A methionine on one of the target's helices is the landmark of this site, and the starting binder surrounds it with side chains from two helices of its own. The target is a nucleotide modification associated domain-containing protein, and the binder is a 94-residue minibinder. All structures and effects on binding described here are computational predictions, not measurements.

Target sequence: MDTKAGHPEFYKLLERMGEIHSSKNRDYNPGNDPLANFRMSESMGIPAWKGCLVRMGDKFSRLCSFAKKEKYEVRDESVEDTLIDLAVYSLLCVILYREQLK

Starting binder: NKEKLKKIIKEKAKEVLKHIKIDDDKREFLYIRLKLTLFYAANGVEIDDDYEYHLDDNTRLVFYKDEDELEIDVISGGKVKKFKFDIEELRKLQ

Structure prediction before any mutation:
């Protein structure tokens, strides 16, 4: 990394997060809301960013279950995927939180 | 339709909460979680198939989902209380 300080893998992971978000939304029609699933909580009177927090908590709980294992016999790539998903959800949660501030 | 579904979800979430001993400041968010889990299942939103949720040293929730059923197990003090929800029945309330 010639131009940025910090760990070079951090910047590669940022690119991967962008690719995940873009890929997940590629099948949507033009004008489709990429955050629609998070906004469904509003039908229950719950702000979308709080609904996003619930989804993030699901990911974190899954990570906690993995962390309780006493033995690693095979590298579990689903842990890495879950961590990345949590990070992507956190960025989307920022967007949803900003929307409610007006 | 939506009002009937909301009422049933609230009642079912409260039923699960009755079997959970947790600090008052954490109960409201757990209530939100339970309501949204049921609502998402009823609307076909992807939720993880199996996971567990550690509330404290003594209490955890385990969630199981398949095509037709959501099960929430409350595990506390060596006791297990199982709550089963028919997803198709919930979908019909919309």
């Amino acid at each position: 990394m010639d131009t940025k300080a910090g760990h070079p893998e951090f910047y590669k992971l940022l690119e991967r997060m962008g690719e995940i978000h873009s890929s997940k939304n590629r099948d949507y029609n033009p004008g489709n809301d990429p955050l629609a699933n998070f906004r469904m909580s509003e039908s229950m009177g719950i702000p979308a960013w709080k609904g996003c927090l619930v989804r993030m908590g699901d990911k974190f709980s899954r990570l906690c279950s993995f962390a309780k294992k006493e033995k690693y016999e095979v590298r579990d790539e689903s842990v890495e995927d879950t961590l990345i998903d949590l990070a992507v959800y956190s960025l989307l949660c920022v967007i949803l939180y900003r929307e409610q501030l007006k | 339709n939506k009002e009937k579904l909301k009422k049933i979800i609230k009642e079912k979430a409260k039923e699960v909460l009755k079997h959970i001993k947790i600090d008052d400041d954490k109960r409201e968010f757990l209530y939100i979680r339970l309501k949204l889990t049921l609502f998402y299942a009823a609307n076909g939103v992807e939720i993880d198939d199996d996971y567990e949720y550690h509330l404290d040293d003594n209490t955890r929730l385990v969630f199981y989902k398949d095509e037709d059923e959501l099960e929430i197990d409350v595990i506390s003090g060596g006791k297990v209380k199982k709550f089963k929800f028919d997803i198709e029945e919930l979908r019909k309330l919309q």

That methionine, the target's Met44, forms a hydrophobic patch with Met40, Ile46 and Val54. Beside it lies a polar stretch that includes the target's Arg55, Asp58, Lys59 and Arg62. Each round mutates the working design, the best binder so far, and is compared with it.

## Round 1: positions 32, 33 and 40

The mutations are isoleucine 32 to phenylalanine, arginine 33 to valine and tyrosine 40 to glutamate. Ile32 rests on the target's Ile46, Arg33 touches its Val54 and forms a salt bridge with its Asp58, and Tyr40 lies against its Arg55.

The variant is predicted to bind less tightly than the working design and is dropped. It cannot be placed reliably, so its contacts are unknown. Losing the salt bridge is one possible cause among several.

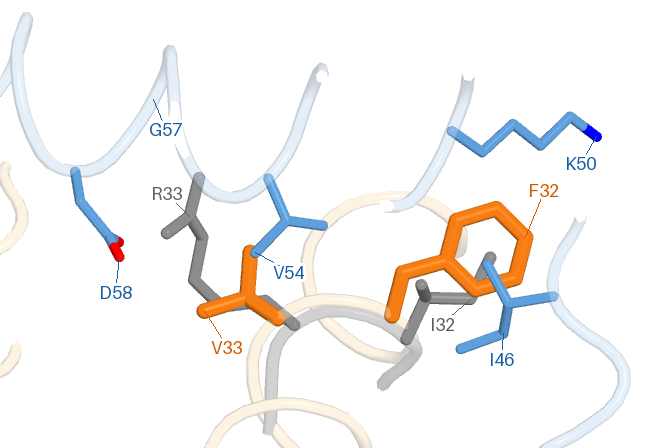
Isoleucine 32 to phenylalanine and arginine 33 to valine near the target's Ile46, Val54 and Asp58, with old side chains gray, new ones orange and target residues blue. Only one of the repeated predictions is pictured each time, with dashes for its possible hydrogen bonds; a bond that most other predictions lack is treated as absent in the text.

## Round 2: positions 3 and 32

This round changes glutamate 3 to lysine and isoleucine 32 to methionine. Glu3 has no lasting target contact, while Ile32 touches the target's Ile46.

Engineered into the working design, the pair tightens predicted binding, and both are kept. Lys3 stays clear of the interface. Met32 retains the target's Ile46 and also reaches its Lys50. The longer, flexible side chain may cover this patch better, though neither mutation is tested alone.

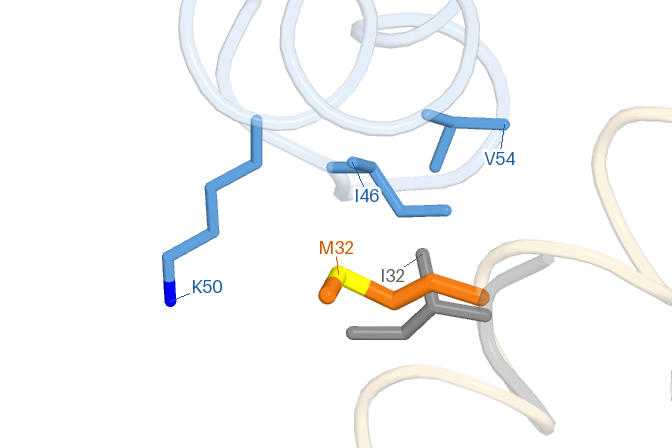
Isoleucine 32 to methionine beside the target's Ile46, Lys50 and Val54.

## Round 3: position 29

The mutation is phenylalanine 29 to valine, in the binder's second helix. The ring sits against the target's Leu53 and Val54.

Swapping in valine is expected to leave a weaker binder, so Phe29 stays. Val29 makes no lasting contact, and Met32 loses the target's Lys50. Valine is probably too short to reach this hydrophobic surface.

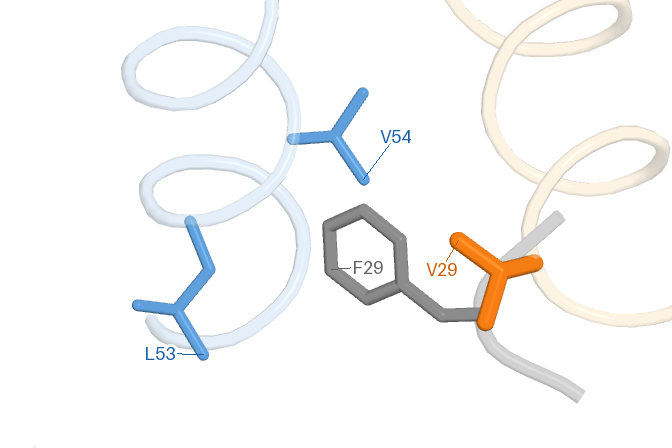
Phenylalanine 29 to valine opposite the target's Leu53 and Val54.

## Round 4: positions 9, 49 and 50

The mutations are isoleucine 9 to leucine, aspartate 49 to glutamate and aspartate 50 to leucine. Only Ile9 has a steady contact, with the target's Met44.

Carrying these, the binder is impaired in predicted binding, and they are discarded. Leu9 still touches the target's Met44, and Glu49 and Leu50 remain off the interface. Lys6 loses its hydrogen bond to the backbone of the target's Ser43, but the contacts offer no clear explanation.

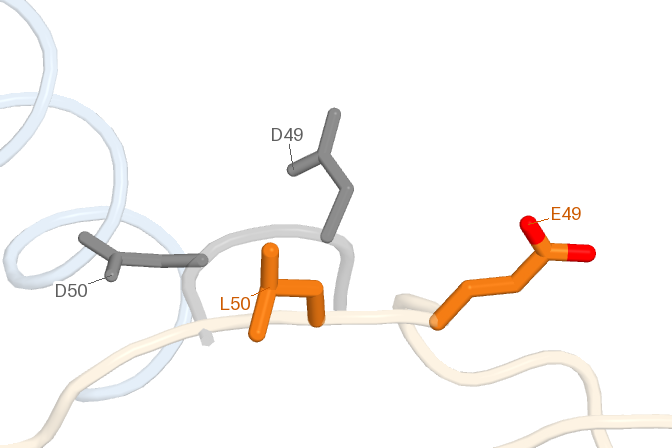
Aspartate 49 to glutamate and aspartate 50 to leucine, with the old binder laid onto the new pose and no target residue close enough to draw.

## Round 5: positions 10, 36 and 49

This round changes lysine 10 to tyrosine, leucine 36 to phenylalanine and aspartate 49 to tryptophan. Leu36 nestles among the target's Ser41, Ile46 and Val54; the other two have no stable contact.

The modelled complex is far weaker, and the variant is dropped. Phe36 adds the target's Met44 and Gly51, Tyr10 hydrogen-bonds to the Met44 backbone, and Trp49 stays out of contact. However, the binder's Lys6, Ile9 and Phe39 all lose contacts. The added bulk may push neighbours out of place.

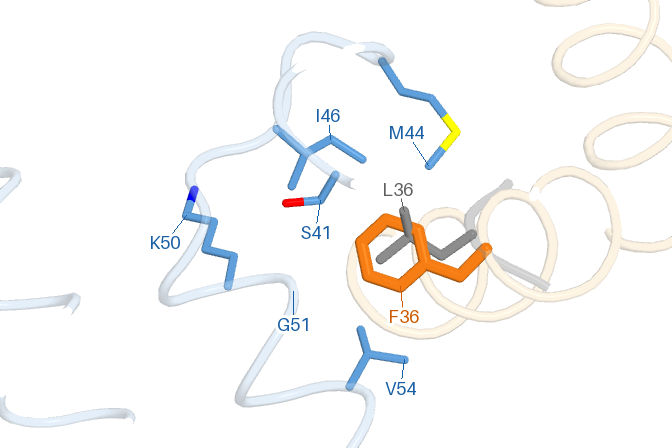
Leucine 36 to phenylalanine among the target's Ser41, Met44, Ile46, Gly51 and Val54.

## Round 6: positions 4, 39 and 48

The mutations are lysine 4 to glutamate, phenylalanine 39 to tyrosine and aspartate 48 to glutamate. Lys4 is off the interface, Phe39 covers the target's Met40, Ser43 and Met44, and Asp48, in a loop, just grazes its Lys59.

Together they tighten predicted binding and enter the working design. Glu4 makes no steady contact, and Tyr39 keeps the ring's partners. Glu48 lies against the target's Asp58 and Lys59 and forms salt bridges with Lys59 and Arg62. Its extra methylene plausibly brings the charge within reach, although its share of the gain is not isolated.

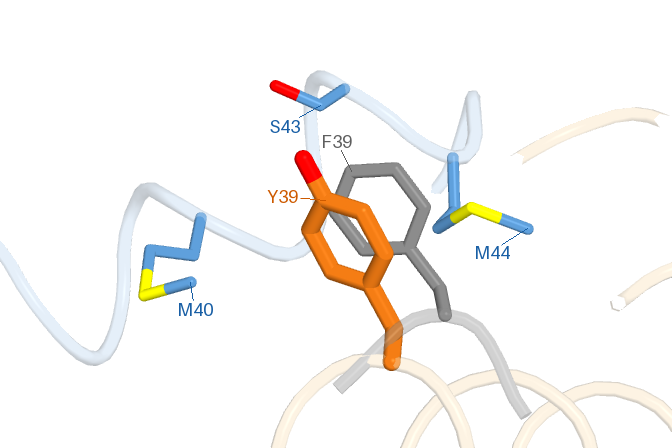
Phenylalanine 39 to tyrosine over the target's Met40, Ser43 and Met44.

## Round 7: positions 33 and 39

Here the mutations are arginine 33 to leucine and tyrosine 39 to tryptophan. Arg33 touches the target's Val54, pairs with its Asp58, and now hydrogen-bonds to its Ser61 and Gly57 backbone. Tyr39 covers the target's Met40, Ser43 and Met44.

Swapping in both is predicted to leave a much weaker binder, and neither is kept. Trp39 holds its partners and adds a hydrogen bond to the target's Met40 backbone, while Leu33 only brushes its Val54. The missing positive charge opposite the target's Asp58 is the likelier cause.

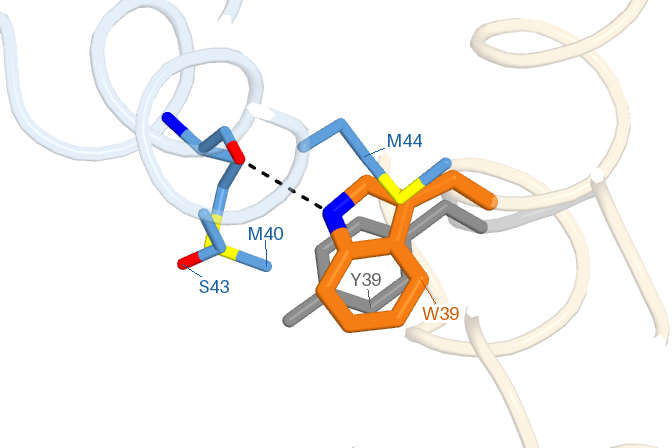
Tyrosine 39 to tryptophan beside the target's Met40, Ser43 and Met44.

## Round 8: positions 6, 36 and 48

The mutations are lysine 6 to arginine, leucine 36 to arginine and glutamate 48 to aspartate. Lys6 touches the target's Ser43 and Met44, Leu36 sits in its hydrophobic patch, and Glu48 bridges its Lys59 and Arg62.

Carrying all three, the binder is impaired in computed binding, so they are set aside. Arg6 keeps the hydrogen bond to the target's Ser43. Arg36 bonds to the target's Gly51 backbone but leaves Ser41, Met44 and Ile46, and Asp48 pairs with its Arg55 instead. A charge in the hydrophobic patch and a shorter acid could each contribute.

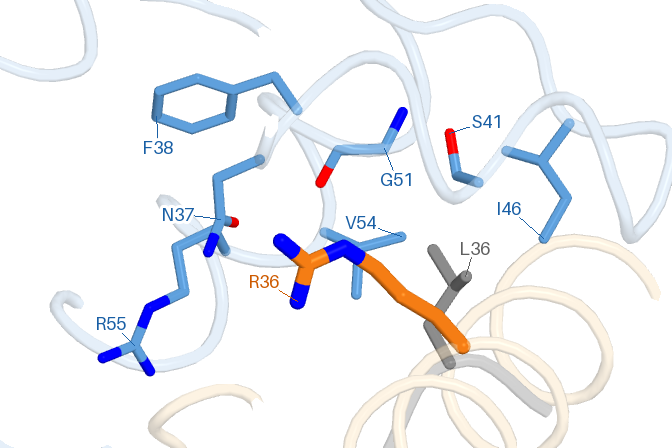
Leucine 36 to arginine near the target's Ser41, Ile46, Gly51, Val54 and Arg55.

## Round 9: position 6

The sole mutation is lysine 6 to arginine. The lysine, in the first helix, lies on the target's Ser43 and Met44 and hydrogen-bonds to the Ser43 backbone.

The variant is predicted to bind about as tightly as the working design, which keeps Lys6. Arg6 touches only the target's Met44, while Tyr39 picks up a hydrogen bond to its Ser43. This tolerance points to position 36 or 48 as the trouble in round 8.

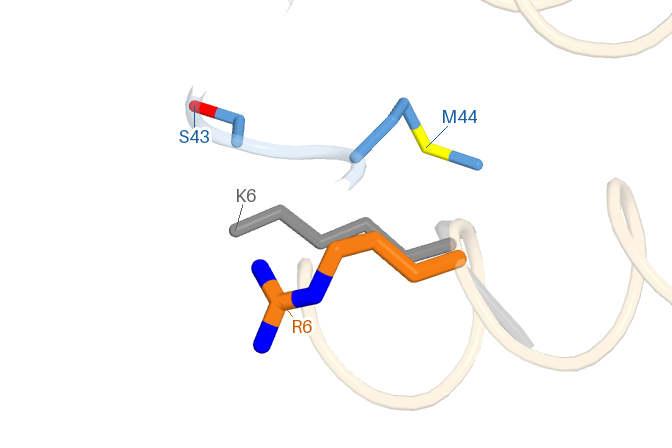
Lysine 6 to arginine next to the target's Ser43 and Met44.

## Round 10: positions 6, 40 and 48

This round changes lysine 6 to alanine, tyrosine 40 to arginine and glutamate 48 to proline. Lys6 touches the target's Ser43 and Met44, and Glu48 bridges its Lys59 and Arg62. Tyr40 rests on the target's Met40 and Arg55 and hydrogen-bonds to its Asn37 backbone.

These mutations loosen predicted binding sharply and are dropped. Ala6 retains only the target's Met44, and Pro48 loses contact. Arg40 pairs with the target's Asp58 but sits near its Arg55. Repulsion there and the lost Glu48 salt bridges may both count.

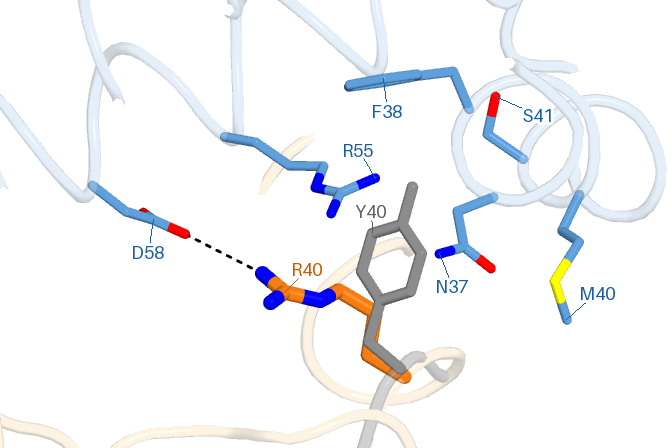
Tyrosine 40 to arginine near the target's Asn37, Met40, Arg55 and Asp58.

## Round 11: position 48

The mutation is glutamate 48 to arginine, replacing the partner of the target's Lys59 and Arg62.

Swapping in arginine is expected to leave a weaker binder, so Glu48 stays. The salt bridges vanish, and Arg48 sits close to the target's Arg62. Attraction has apparently become repulsion, which supports an acid here.

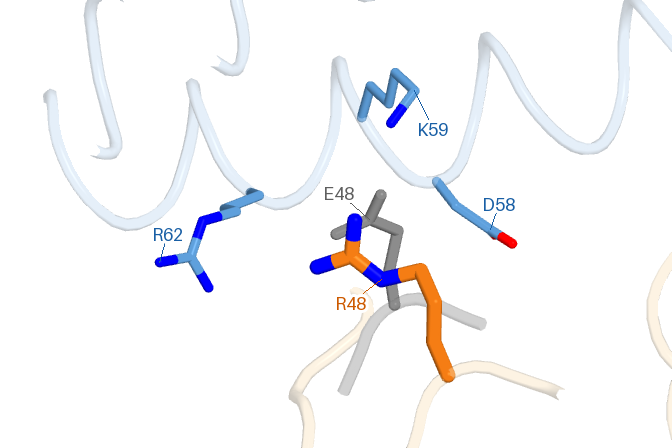
Glutamate 48 to arginine facing the target's Asp58, Lys59 and Arg62.

## Round 12: position 39

Tyrosine 39 to tryptophan is tried alone, where the ring covers the target's Met40, Ser43 and Met44.

Carrying tryptophan, the binder is essentially unchanged in predicted binding, and Tyr39 remains. Trp39 keeps those partners and hydrogen-bonds to the target's Met40 backbone. The position seems to have room for a larger ring, which implicates Leu33 in round 7.

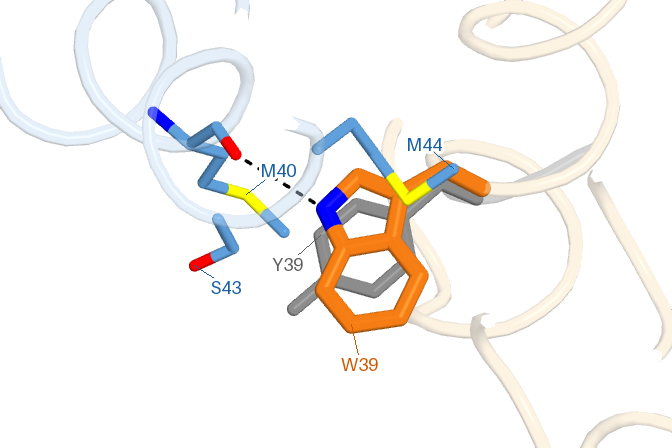
Tyrosine 39 to tryptophan against the target's Met40, Ser43 and Met44.

## Round 13: positions 29, 31 and 33

The mutations are phenylalanine 29 to leucine, tyrosine 31 to phenylalanine and arginine 33 to tryptophan. Phe29 touches the target's Leu53 and Val54, Tyr31 has no steady partner, and Arg33 pairs with the target's Asp58.

The variant is predicted to bind far less tightly and is discarded. No dependable pose emerges to explain this, though a smaller residue at 29 and an uncharged one at 33 both echo earlier losses.

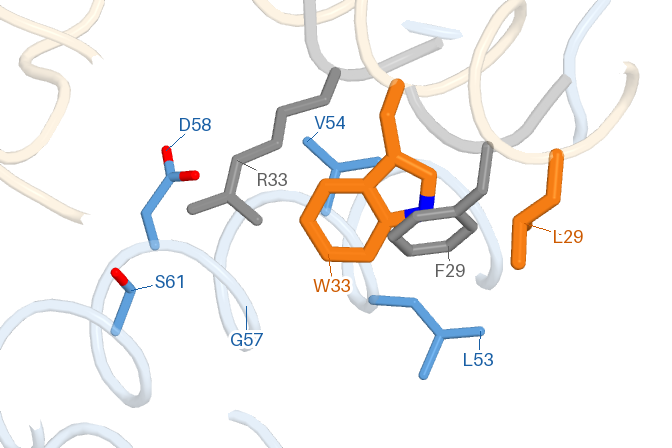
Arginine 33 to tryptophan and phenylalanine 29 to leucine near the target's Leu53, Val54, Asp58 and Ser61.

## Round 14: position 33

The mutation is arginine 33 to lysine. Arg33 touches the target's Val54, pairs with its Asp58, and hydrogen-bonds to its Gly57 and Ser61.

Engineered into the working design, lysine tightens predicted binding and is kept. Lys33 preserves the contact with the target's Val54 and the salt bridge to its Asp58, but gives up the other hydrogen bonds. The charge thus seems to matter more than those bonds; the contacts do not show why lysine outperforms arginine.

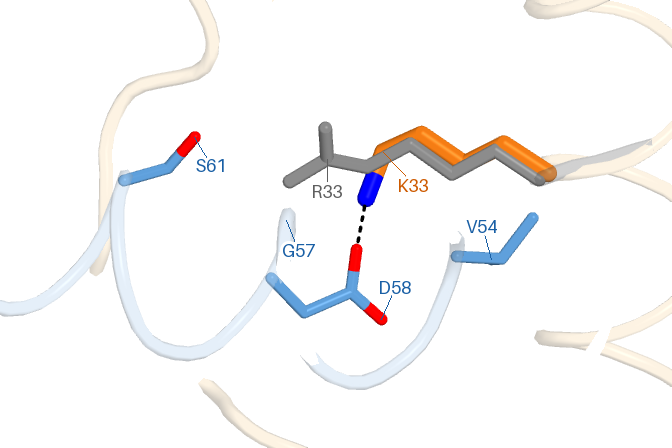
Arginine 33 to lysine beside the target's Val54, Gly57, Asp58 and Ser61.

## Round 15: position 6

Lysine 6 to arginine is tried again, now alongside Lys33. Lys6 still touches the target's Ser43 and Met44.

The swap is predicted to leave a roughly equally good binder and is not adopted. Arg6 keeps the target's Met44 and loses the hydrogen bond to its Ser43, suggesting that this bond is dispensable.

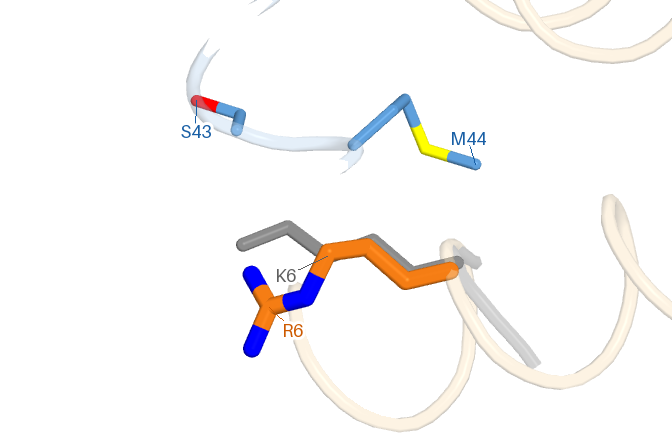
Lysine 6 to arginine by the target's Ser43 and Met44.

## Round 16: positions 2, 37 and 54

The mutations are lysine 2 to isoleucine, threonine 37 to valine and histidine 54 to tyrosine. Thr37 skims the target's Asp58, and the others have no lasting contact.

Carrying these, the binder is impaired in predicted binding, and they are dropped. Ile2 and Val37 have no steady partner. Tyr54 settles on the target's Lys68, which loses its salt bridge with the binder's Glu52. That may be a poor exchange, but no single mutation can be blamed.

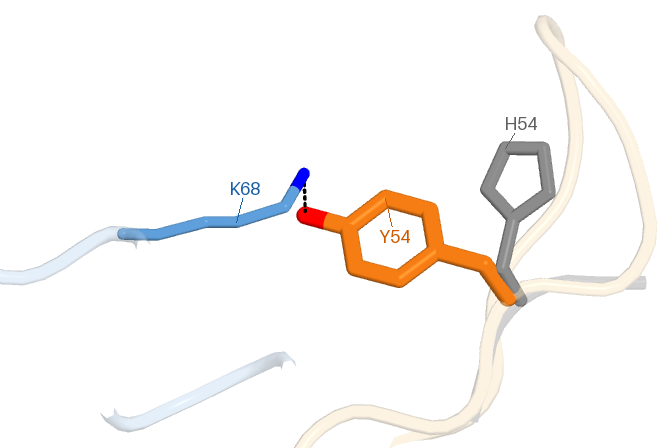
Histidine 54 to tyrosine next to the target's Lys68.

## Round 17: positions 2 and 82

This round changes lysine 2 to isoleucine and lysine 82 to arginine. Neither lysine has a steady target contact.

The modelled complex is about as tight as before, and the working design stands. Both new side chains stay off the interface, so position 37 or 54 is the likelier source of the loss in round 16.

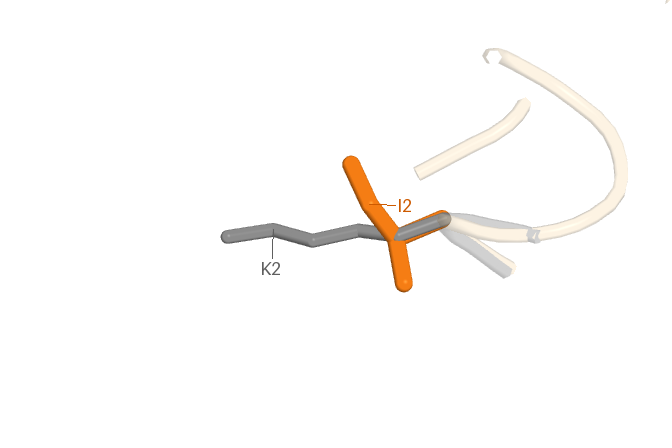
Lysine 2 to isoleucine, with no target residue close enough to draw.

## The final design

The best design comes from round 14 and differs from the start at Lys3, Glu4, Met32, Lys33, Tyr39 and Glu48. It is predicted to bind far better than the starting binder, with a confidently modelled interface.

Final binder: NKKELKKIIKEKAKEVLKHIKIDDDKREFLYMKLKLTLYYAANGVEIEDDYEYHLDDNTRLVFYKDEDELEIDVISGGKVKKFKFDIEELRKLQ

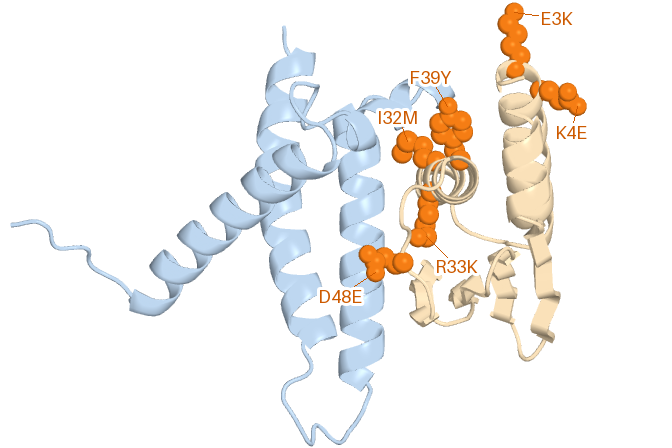
The whole final complex, with the target pale blue, the binder pale orange and side chains that differ from the start as orange spheres.

## What this target wants

The predictions favor close hydrophobic cover of the target's Met40, Met44, Ile46 and Val54. On the binder's second helix, that means a large ring at 29, methionine at 32, leucine at 36 and aromatic residues at 39 and 40. The first helix adds cover on the target's Met44, with lysine or arginine serving equally at 6.

They also favor matched charges beside that patch: a positive residue at binder position 33, preferably lysine, for the target's Asp58, and glutamate at 48 for its Lys59 and Arg62. The binder's Glu52 extends the interface to the target's Ser65 and Lys68.

Single mutations argue against shrinking position 29 to valine or placing a positive charge at 48. Combined mutations argue, less firmly, against an uncharged residue at 33, a bulky or charged one at 36, and a charge at 40. Extra contacts alone do not ensure better predicted binding.